# Editing a minibinder against Flustrina TMEM229B

The target was TMEM229B from Flustrina.

Target sequence: MTAAGLSVWWRLYVYALHGYFSEIAFTAAWEFVVTNKYTLMGTTSIWTIPIYGISGVVVEYIYTYTKYQLRLPLPLRCVIYVLWTYLWEFSTGYLLRCFGACPWNYEDYDWDFWGLICLEYAPLWYIGSILYDQILIPTTLRLRVDSPFADENHKRK

Starting binder: PRFPSSDDVRRAQRAVVRFFREFNEIFVREVYDGVDDDDDEDSRRLVRNFTIYLRLQIIILEYLVN

Structure prediction before any mutation:
């Protein structure tokens, strides 16, 4: 009774933080490799926060369904996550492009589609999907929140 | 122009990281208190390790955005 699973909002927070971190770290590493400069400066958009947060919650649902209902093996689950990732990236990218706010453009890649997605990133998305399936999502779903000490003792601000 | 300058982008990123740090400390306190009441040692270890991982992410983010 005192321990409850994380709310959807806290799970969204976890996935948004991980996504934002991953993007900043990746762009910083890429910038260092390309320019060979000592400045480690990552870049991303504030839109990354809801994009990764919402996507994480969706992948969590896909994880639960494919693993426990369909009983699919890990490789098949991760292929499904990658397909979702491409669908989501294309959809969110297209929407942001309509407002002139899309922060990414893959037109310089050989296997891009309208510059919104590119096949060159498929191995990266697959590796990320493995990490989500094996570490991030299982851990997030196991976490519990015990609110009686904080909320009951502090009835007002 | 619609896009901020590089200085404005860095300021926005630092602000976002500050928000994540604040929210992360709230989250960790909520979850960490639950672990103190948990009898399962494997659950305590999981929460401790995940909490360290989250705090490490914030530390690295602060470094990368300066």
């Amino acid at each position: 009774m005192t321990a409850a699973g994380l709310s959807v909002w806290w799970r969204l927070y976890v996935y948004a933080l991980h996504g934002y971190f991953s993007e900043i770290a990746f762009t910083a590493a890429w910038e260092f490799v390309v320019t060979n400069k000592y400045t480690l400066m990552g870049t991303t958009s504030i839109w990354t926060i809801p994009i990764y947060g919402i996507s994480g919650v969706v992948v969590e649902y896909i994880y639960t369904y494919t693993k426990y209902q369909l009983r699919l093996p890990l490789p098949l689950r991760c292929v499904i996550y990658v397909l979702w990732t491409y669908l989501w990236e294309f959809s969110t990218g297209y929407l942001l492009r309509c407002f002139g706010a899309c922060p990414w453009n893959y037109e310089d890649y050989d296997w891009d589609f309208w510059g919104l997605i590119c096949l060159e990133y498929a191995p990266l998305w697959y590796i990320g999907s493995i990490l989500y399936d094996q570490i991030l999502i299982p851990t997030t779903l196991r976490l519990r929140v015990d609110s009686p000490f904080a909320d009951e003792n502090h009835k007002r601000k | 122009p619609r896009f901020p300058s590089s200085d404005d982008v860095r300021r926005a990123q630092r602000a976002v990281v500050r928000f994540f740090r604040e929210f992360n400390e709230i989250f960790v306190r909520e979850v960490y208190d639950g672990v103190d009441d948990d009898d399962d040692e494997d659950s305590r270890r999981l929460v401790r390790n995940f909490t360290i991982y989250l705090r490490l992410q914030i530390i690295i983010l602060e470094y990368l955005v300066n």

All structures and binding outcomes here were computed, and none were measured.

## Step 1: p.Val16Phe + p.Glu30Arg

With p.Val16Phe + p.Glu30Arg, the binder was predicted to associate less readily than the incumbent, the starting design. Val16, in the first helix, had packed against target Tyr20 and Ile49, while Glu30 only grazed target Val145 and Asp146. A phenyl ring may have crowded the valine's site, but the variant had no reliable pose, and neither edit could be singled out.

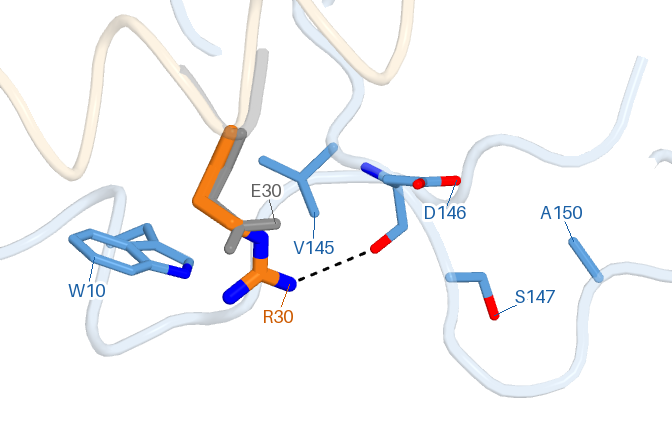
p.Glu30Arg near target Val145 and Asp146, with the old side chain gray, the new one orange and target residues blue. Throughout, dashed lines are the polar contacts of just the one model drawn; only those that persist from model to model count as bonds in the text.

## Step 2: p.Leu64Ile

The edit p.Leu64Ile loosened the modelled hold. Leu64, near the end of the second helix, had rested on target Ile24, Ala25 and Leu40, and the variant could not be placed confidently. Isoleucine is just as hydrophobic but branches closer to the backbone, so shape was the likely problem.

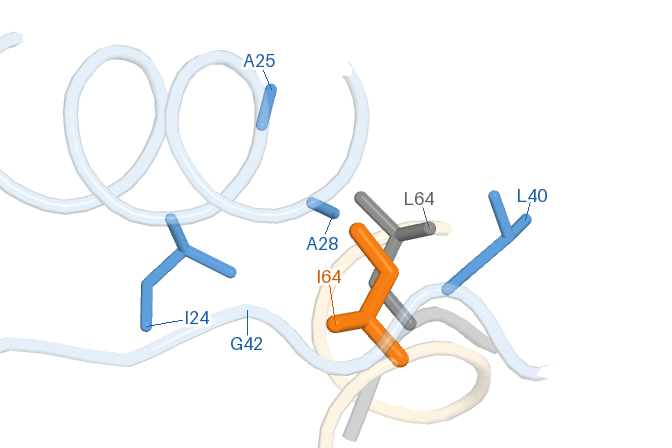
p.Leu64Ile beside target Ile24, Ala25 and Leu40.

## Step 3: p.Gln13Trp + p.Ile60Met

For p.Gln13Trp + p.Ile60Met, predicted binding deteriorated sharply. Gln13 had hydrogen-bonded to the target backbone at Gly42 and Thr44, and Ile60 had packed on target Phe21. No dependable pose emerged. Putting a bulky indole against that loop in place of an amide was a plausible cause, though methionine may have contributed.

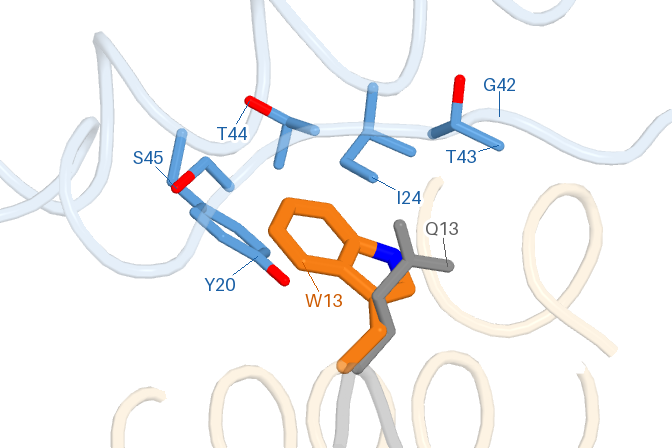
p.Gln13Trp laid onto the earlier pose, near target Tyr20, Gly42 and Thr44.

## Step 4: p.Arg2Pro

The p.Arg2Pro variant was expected to associate about as readily as the incumbent, which stayed. Neither residue made a lasting target contact from the binder's N-terminal loop, which probably explained the indifference.

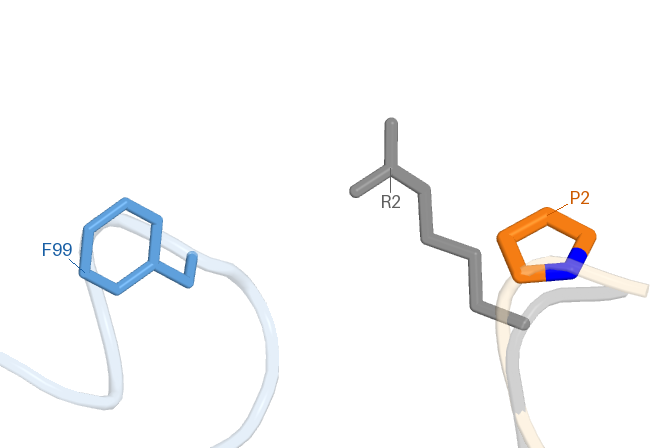
p.Arg2Pro with target Phe99.

## Step 5: p.Gln13Asn

The edit p.Gln13Asn tightened the predicted hold and gave a new incumbent. The shorter amide kept the hydrogen bond to the backbone of target Thr44 and traded the one to Gly42 for a bond to target Tyr20. It apparently suited the gap between the target's helix and loop. Elsewhere, binder Phe3 gained packing on target Pro103, and binder Val31 on target Leu143.

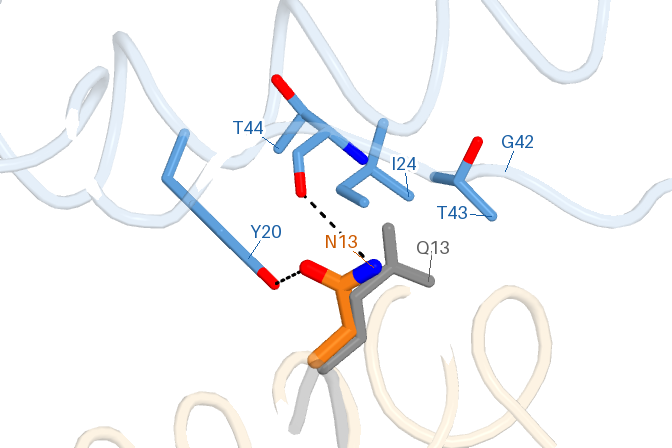
p.Gln13Asn among target Tyr20, Gly42 and Thr44.

## Step 6: p.Phe3Tyr + p.Leu64Phe

Under p.Phe3Tyr + p.Leu64Phe, computed binding held steady, and neither edit was kept. Phe3 had touched target Thr44, Ser45 and Pro103, whereas Tyr3 retained only Pro103. Phe64 preserved the leucine's contacts and added target Ala28. Unlike isoleucine, phenylalanine is unbranched at the beta carbon, which may be why it was accommodated, although the two edits could have offset each other.

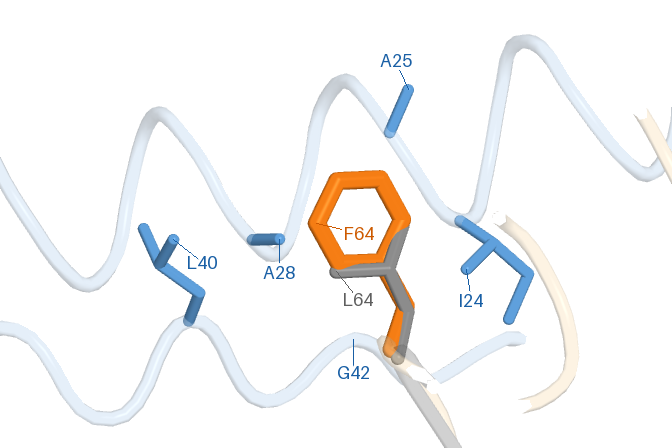
p.Leu64Phe against target Ile24, Ala25, Ala28 and Leu40.

## Step 7: p.Phe3Tyr + p.Val31Leu

Carrying p.Phe3Tyr + p.Val31Leu, the binder was predicted to associate more readily, and it became the incumbent. Tyr3 left target Thr44 and Ser45 to lie along Ala101, Cys102 and Pro103, hydrogen-bonding to the Cys102 backbone. Leu31, like the valine, packed on target Leu143.

Binder Leu46, Phe50 and Gln57 gained packing on target Leu143, Val14 and Leu17, respectively, while binder Phe27 lost its packing on Leu143 and binder Tyr53 on target His18. Leucine's longer reach may have reseated the helices, but neither edit was tested alone.

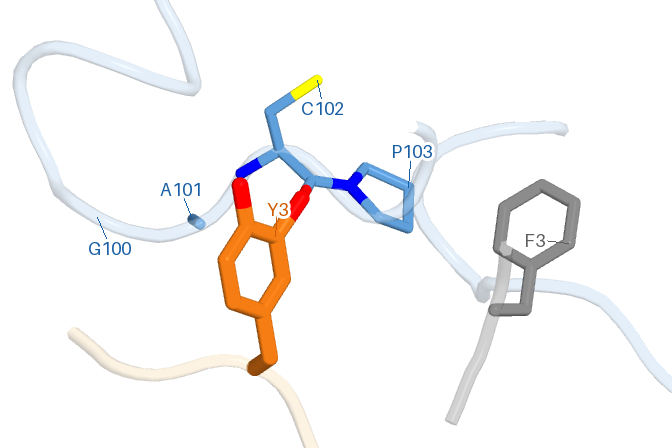
p.Phe3Tyr beside target Ala101, Cys102 and Pro103, with the old binder laid onto the new pose.

## Step 8: p.Val9Pro + p.Phe20Arg

The pair p.Val9Pro + p.Phe20Arg left the modelled hold far looser. Val9 had merely brushed target Thr43 and Thr44, but Phe20 had nestled among target Tyr13, Leu17, Tyr20 and Ile49. The variant found no convincing pose. Either edit could have done the damage, since proline disrupts helices and arginine would bring charge into a hydrophobic patch.

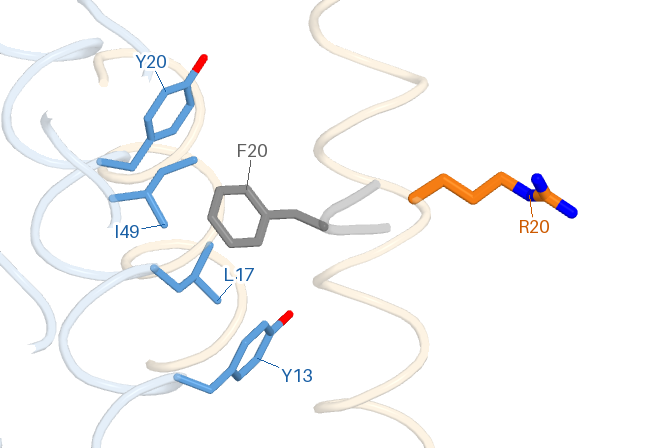
p.Phe20Arg laid onto the earlier pose, among target Tyr13, Leu17, Tyr20 and Ile49.

## Step 9: p.Asn49Asp

With p.Asn49Asp, predicted binding was essentially unchanged, and the incumbent stood. This second-helix position had no persistent target contact before or after, so the new charge presumably had little to act on.

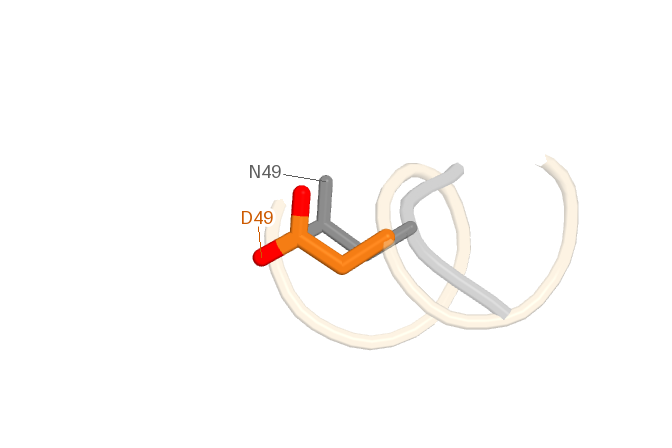
p.Asn49Asp, with no target residue close enough to draw.

## Step 10: p.Leu31Ala + p.Leu61Tyr

The p.Leu31Ala + p.Leu61Tyr variant was expected to associate much less readily than the incumbent. Leu31 had covered target Leu143, and Leu61 had fitted against target Tyr20, Phe21 and Ile24. Alanine may have left a gap, and tyrosine may have overfilled its site, but without a trustworthy pose both remained conjectures.

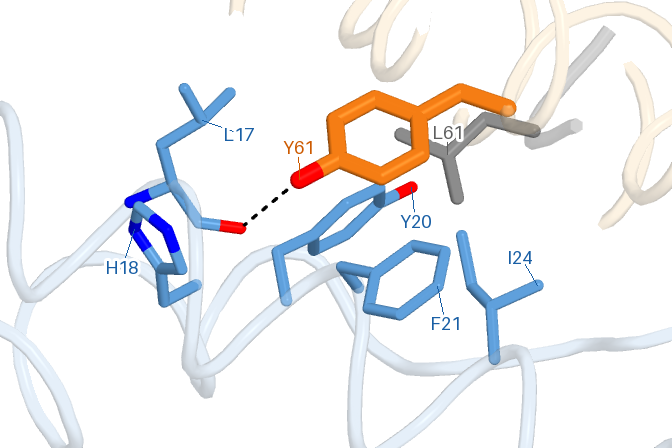
p.Leu61Tyr near target Tyr20, Phe21 and Ile24.

## Step 11: p.Phe23Ile + p.Phe27Leu

Together, p.Phe23Ile + p.Phe27Leu firmed up the computed hold, and both were carried forward. Phe23 had packed on target Tyr13, and Ile23 reached Trp10 as well. Leu27 kept target Trp10 and Tyr13 but gave up the phenylalanine's contacts with Leu6 and Val14. Binder Asn24 also gained packing on target Tyr13, and binder Tyr53 on target Leu136. The smaller aliphatic pair perhaps fitted better around the target's rings.

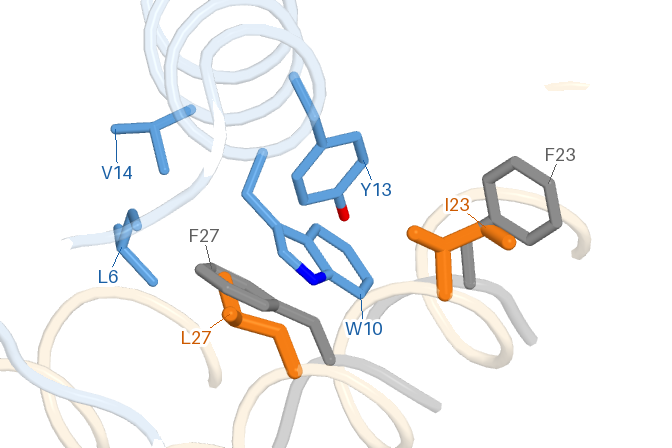
p.Phe23Ile + p.Phe27Leu facing target Leu6, Trp10, Tyr13 and Val14.

## Step 12: p.Arg10Tyr + p.Asp33Asn

After p.Arg10Tyr + p.Asp33Asn, predicted binding stayed about level, and neither edit was adopted. Tyr10 kept the arginine's packing on target Met41 and added Thr43. Residue 33 only skimmed target Asp146 in either form, probably too lightly for removing its charge to matter.

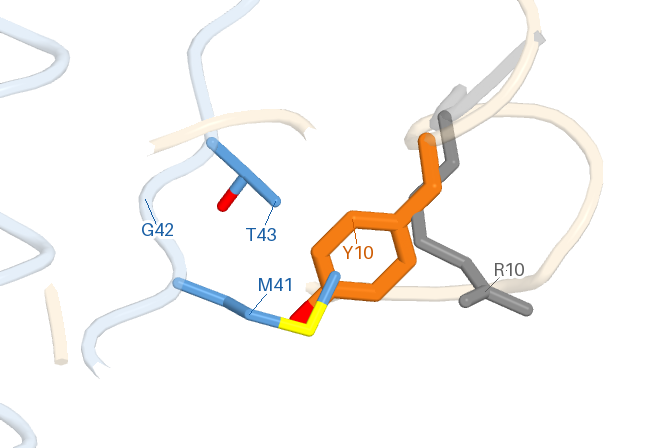
p.Arg10Tyr beside target Met41 and Thr43.

## Step 13: p.Glu30Asp + p.Val65Lys

With p.Glu30Asp + p.Val65Lys, the binder was modelled as associating less readily. Asp30 packed on target Val145, which the glutamate had only grazed. Lys65 lost the valine's packing on target Ile24 and made backbone hydrogen bonds to target Leu40 and Gly42.

Its neighbours shifted too: Tyr63 lost target Leu40, and Leu64 lost target Ala25 and its backbone bond to Gly42. This suggested a disturbed hydrophobic helix tip, although the aspartate's share was unknown.

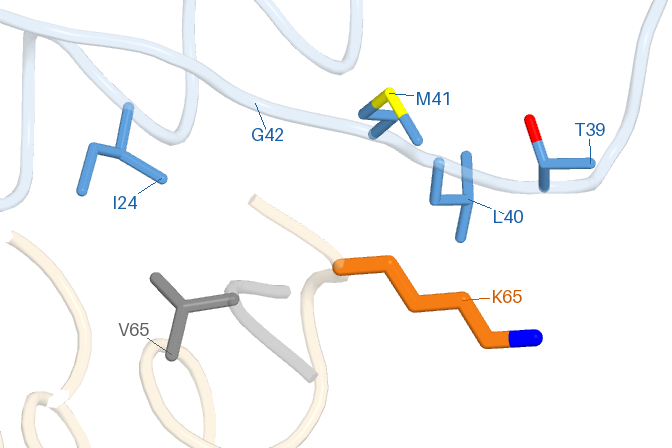
p.Val65Lys near target Ile24, Leu40 and Gly42.

## Step 14: p.Arg2Pro + p.Gly34Ala

The pair p.Arg2Pro + p.Gly34Ala strengthened the predicted hold and replaced the incumbent. Pro2 again made no stable target contact. Gly34 had hovered by the target's Arg144 to Asp146 strand, and Ala34 now packed on Val145, while binder Leu27 lost target Tyr13. Since p.Arg2Pro alone had been neutral on the starting design, alanine was the likelier contributor, offering a methyl group and a greater preference for helix.

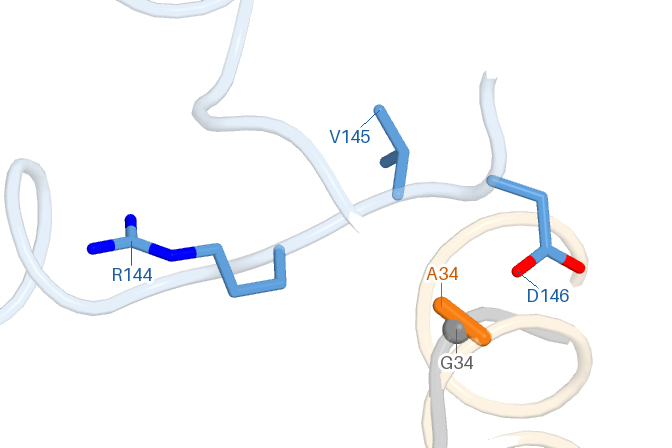
p.Gly34Ala against target Arg144, Val145 and Asp146.

## Step 15: p.Val35Ala + p.Ser43Gln

For p.Val35Ala + p.Ser43Gln, expected binding hardly moved, and the incumbent remained. Position 35 stayed clear of the target. Gln43 reached target Arg144, which the serine had not, but binder Asp38 came close to target Asp146. That repulsion may have cancelled any benefit.

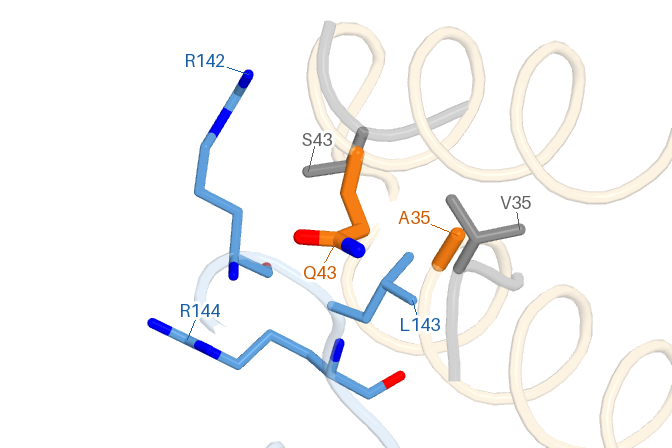
p.Val35Ala + p.Ser43Gln with target Arg142, Leu143 and Arg144.

## Step 16: p.Ala12Gln

The p.Ala12Gln variant was predicted to associate about as readily as the incumbent and was not retained. Ala12 had made no regular contact, whereas Gln12 packed on target Ile46. Neighbouring binder Asn13, however, lost its bond to the backbone of target Thr44, so one interaction seemed to be traded for another.

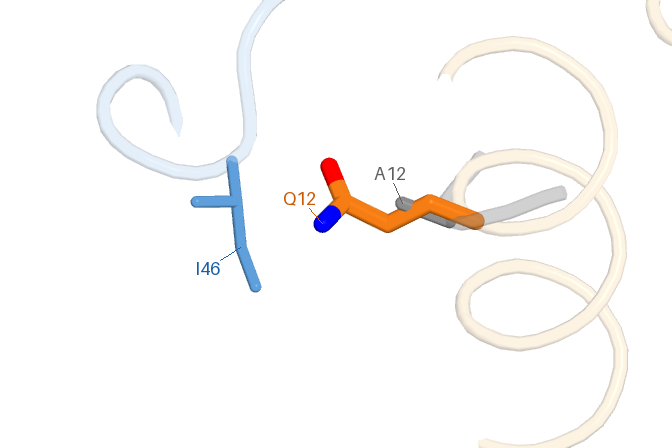
p.Ala12Gln beside target Ile46.

## The final design and what the target wanted

The best design came from step 14 and carried p.Arg2Pro + p.Phe3Tyr + p.Gln13Asn + p.Phe23Ile + p.Phe27Leu + p.Val31Leu + p.Gly34Ala. It was predicted to bind far better than the starting design, with a confidently modelled interface.

Final binder: PPYPSSDDVRRANRAVVRFFREINEILVRELYDAVDDDDDEDSRRLVRNFTIYLRLQIIILEYLVN

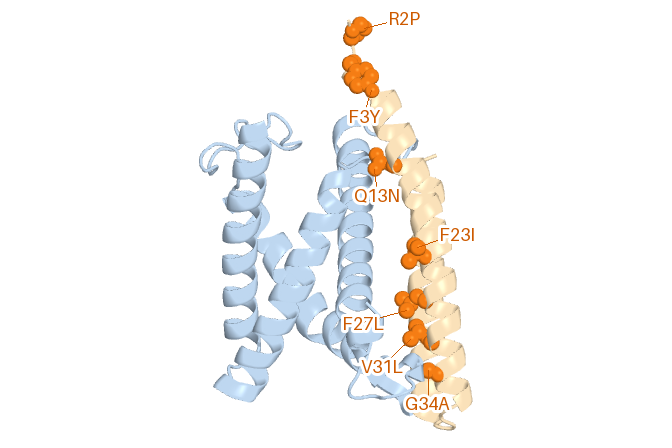
The final complex, with the target pale blue, the binder pale orange and the side chains that differ from the start as orange spheres.

The predictions favored two helices with closely fitted hydrophobic side chains. On the first, Val16 and Phe20 met target Tyr20, with Phe20 also covering Tyr13, Leu17 and Ile49. Aliphatic residues at binder positions 23, 26 and 27 lay against target Trp10, while Leu31 and Ala34 met target Leu143 and Val145. On the second, Leu46 and Phe50 shared target Leu143, and Ile60, Leu61, Tyr63, Leu64 and Val65 covered the patch around target Phe21, Ile24 and Leu40.

Among polar contacts, the clearest preference was for a short amide at binder position 13, bridging target Tyr20 and the Thr44 backbone. Binder Asn24 and Tyr53 supplied hydrogen bonds to target Tyr13 and His18.

The predictions argued against isoleucine at binder position 64. Less certainly, because these edits came in pairs, they disfavored large rings at 13, 16 and 61, charge at 20 and 65, proline at 9 and alanine at 31. Extra contacts at the margins, from positions 10, 12 and 43, brought no net predicted gain.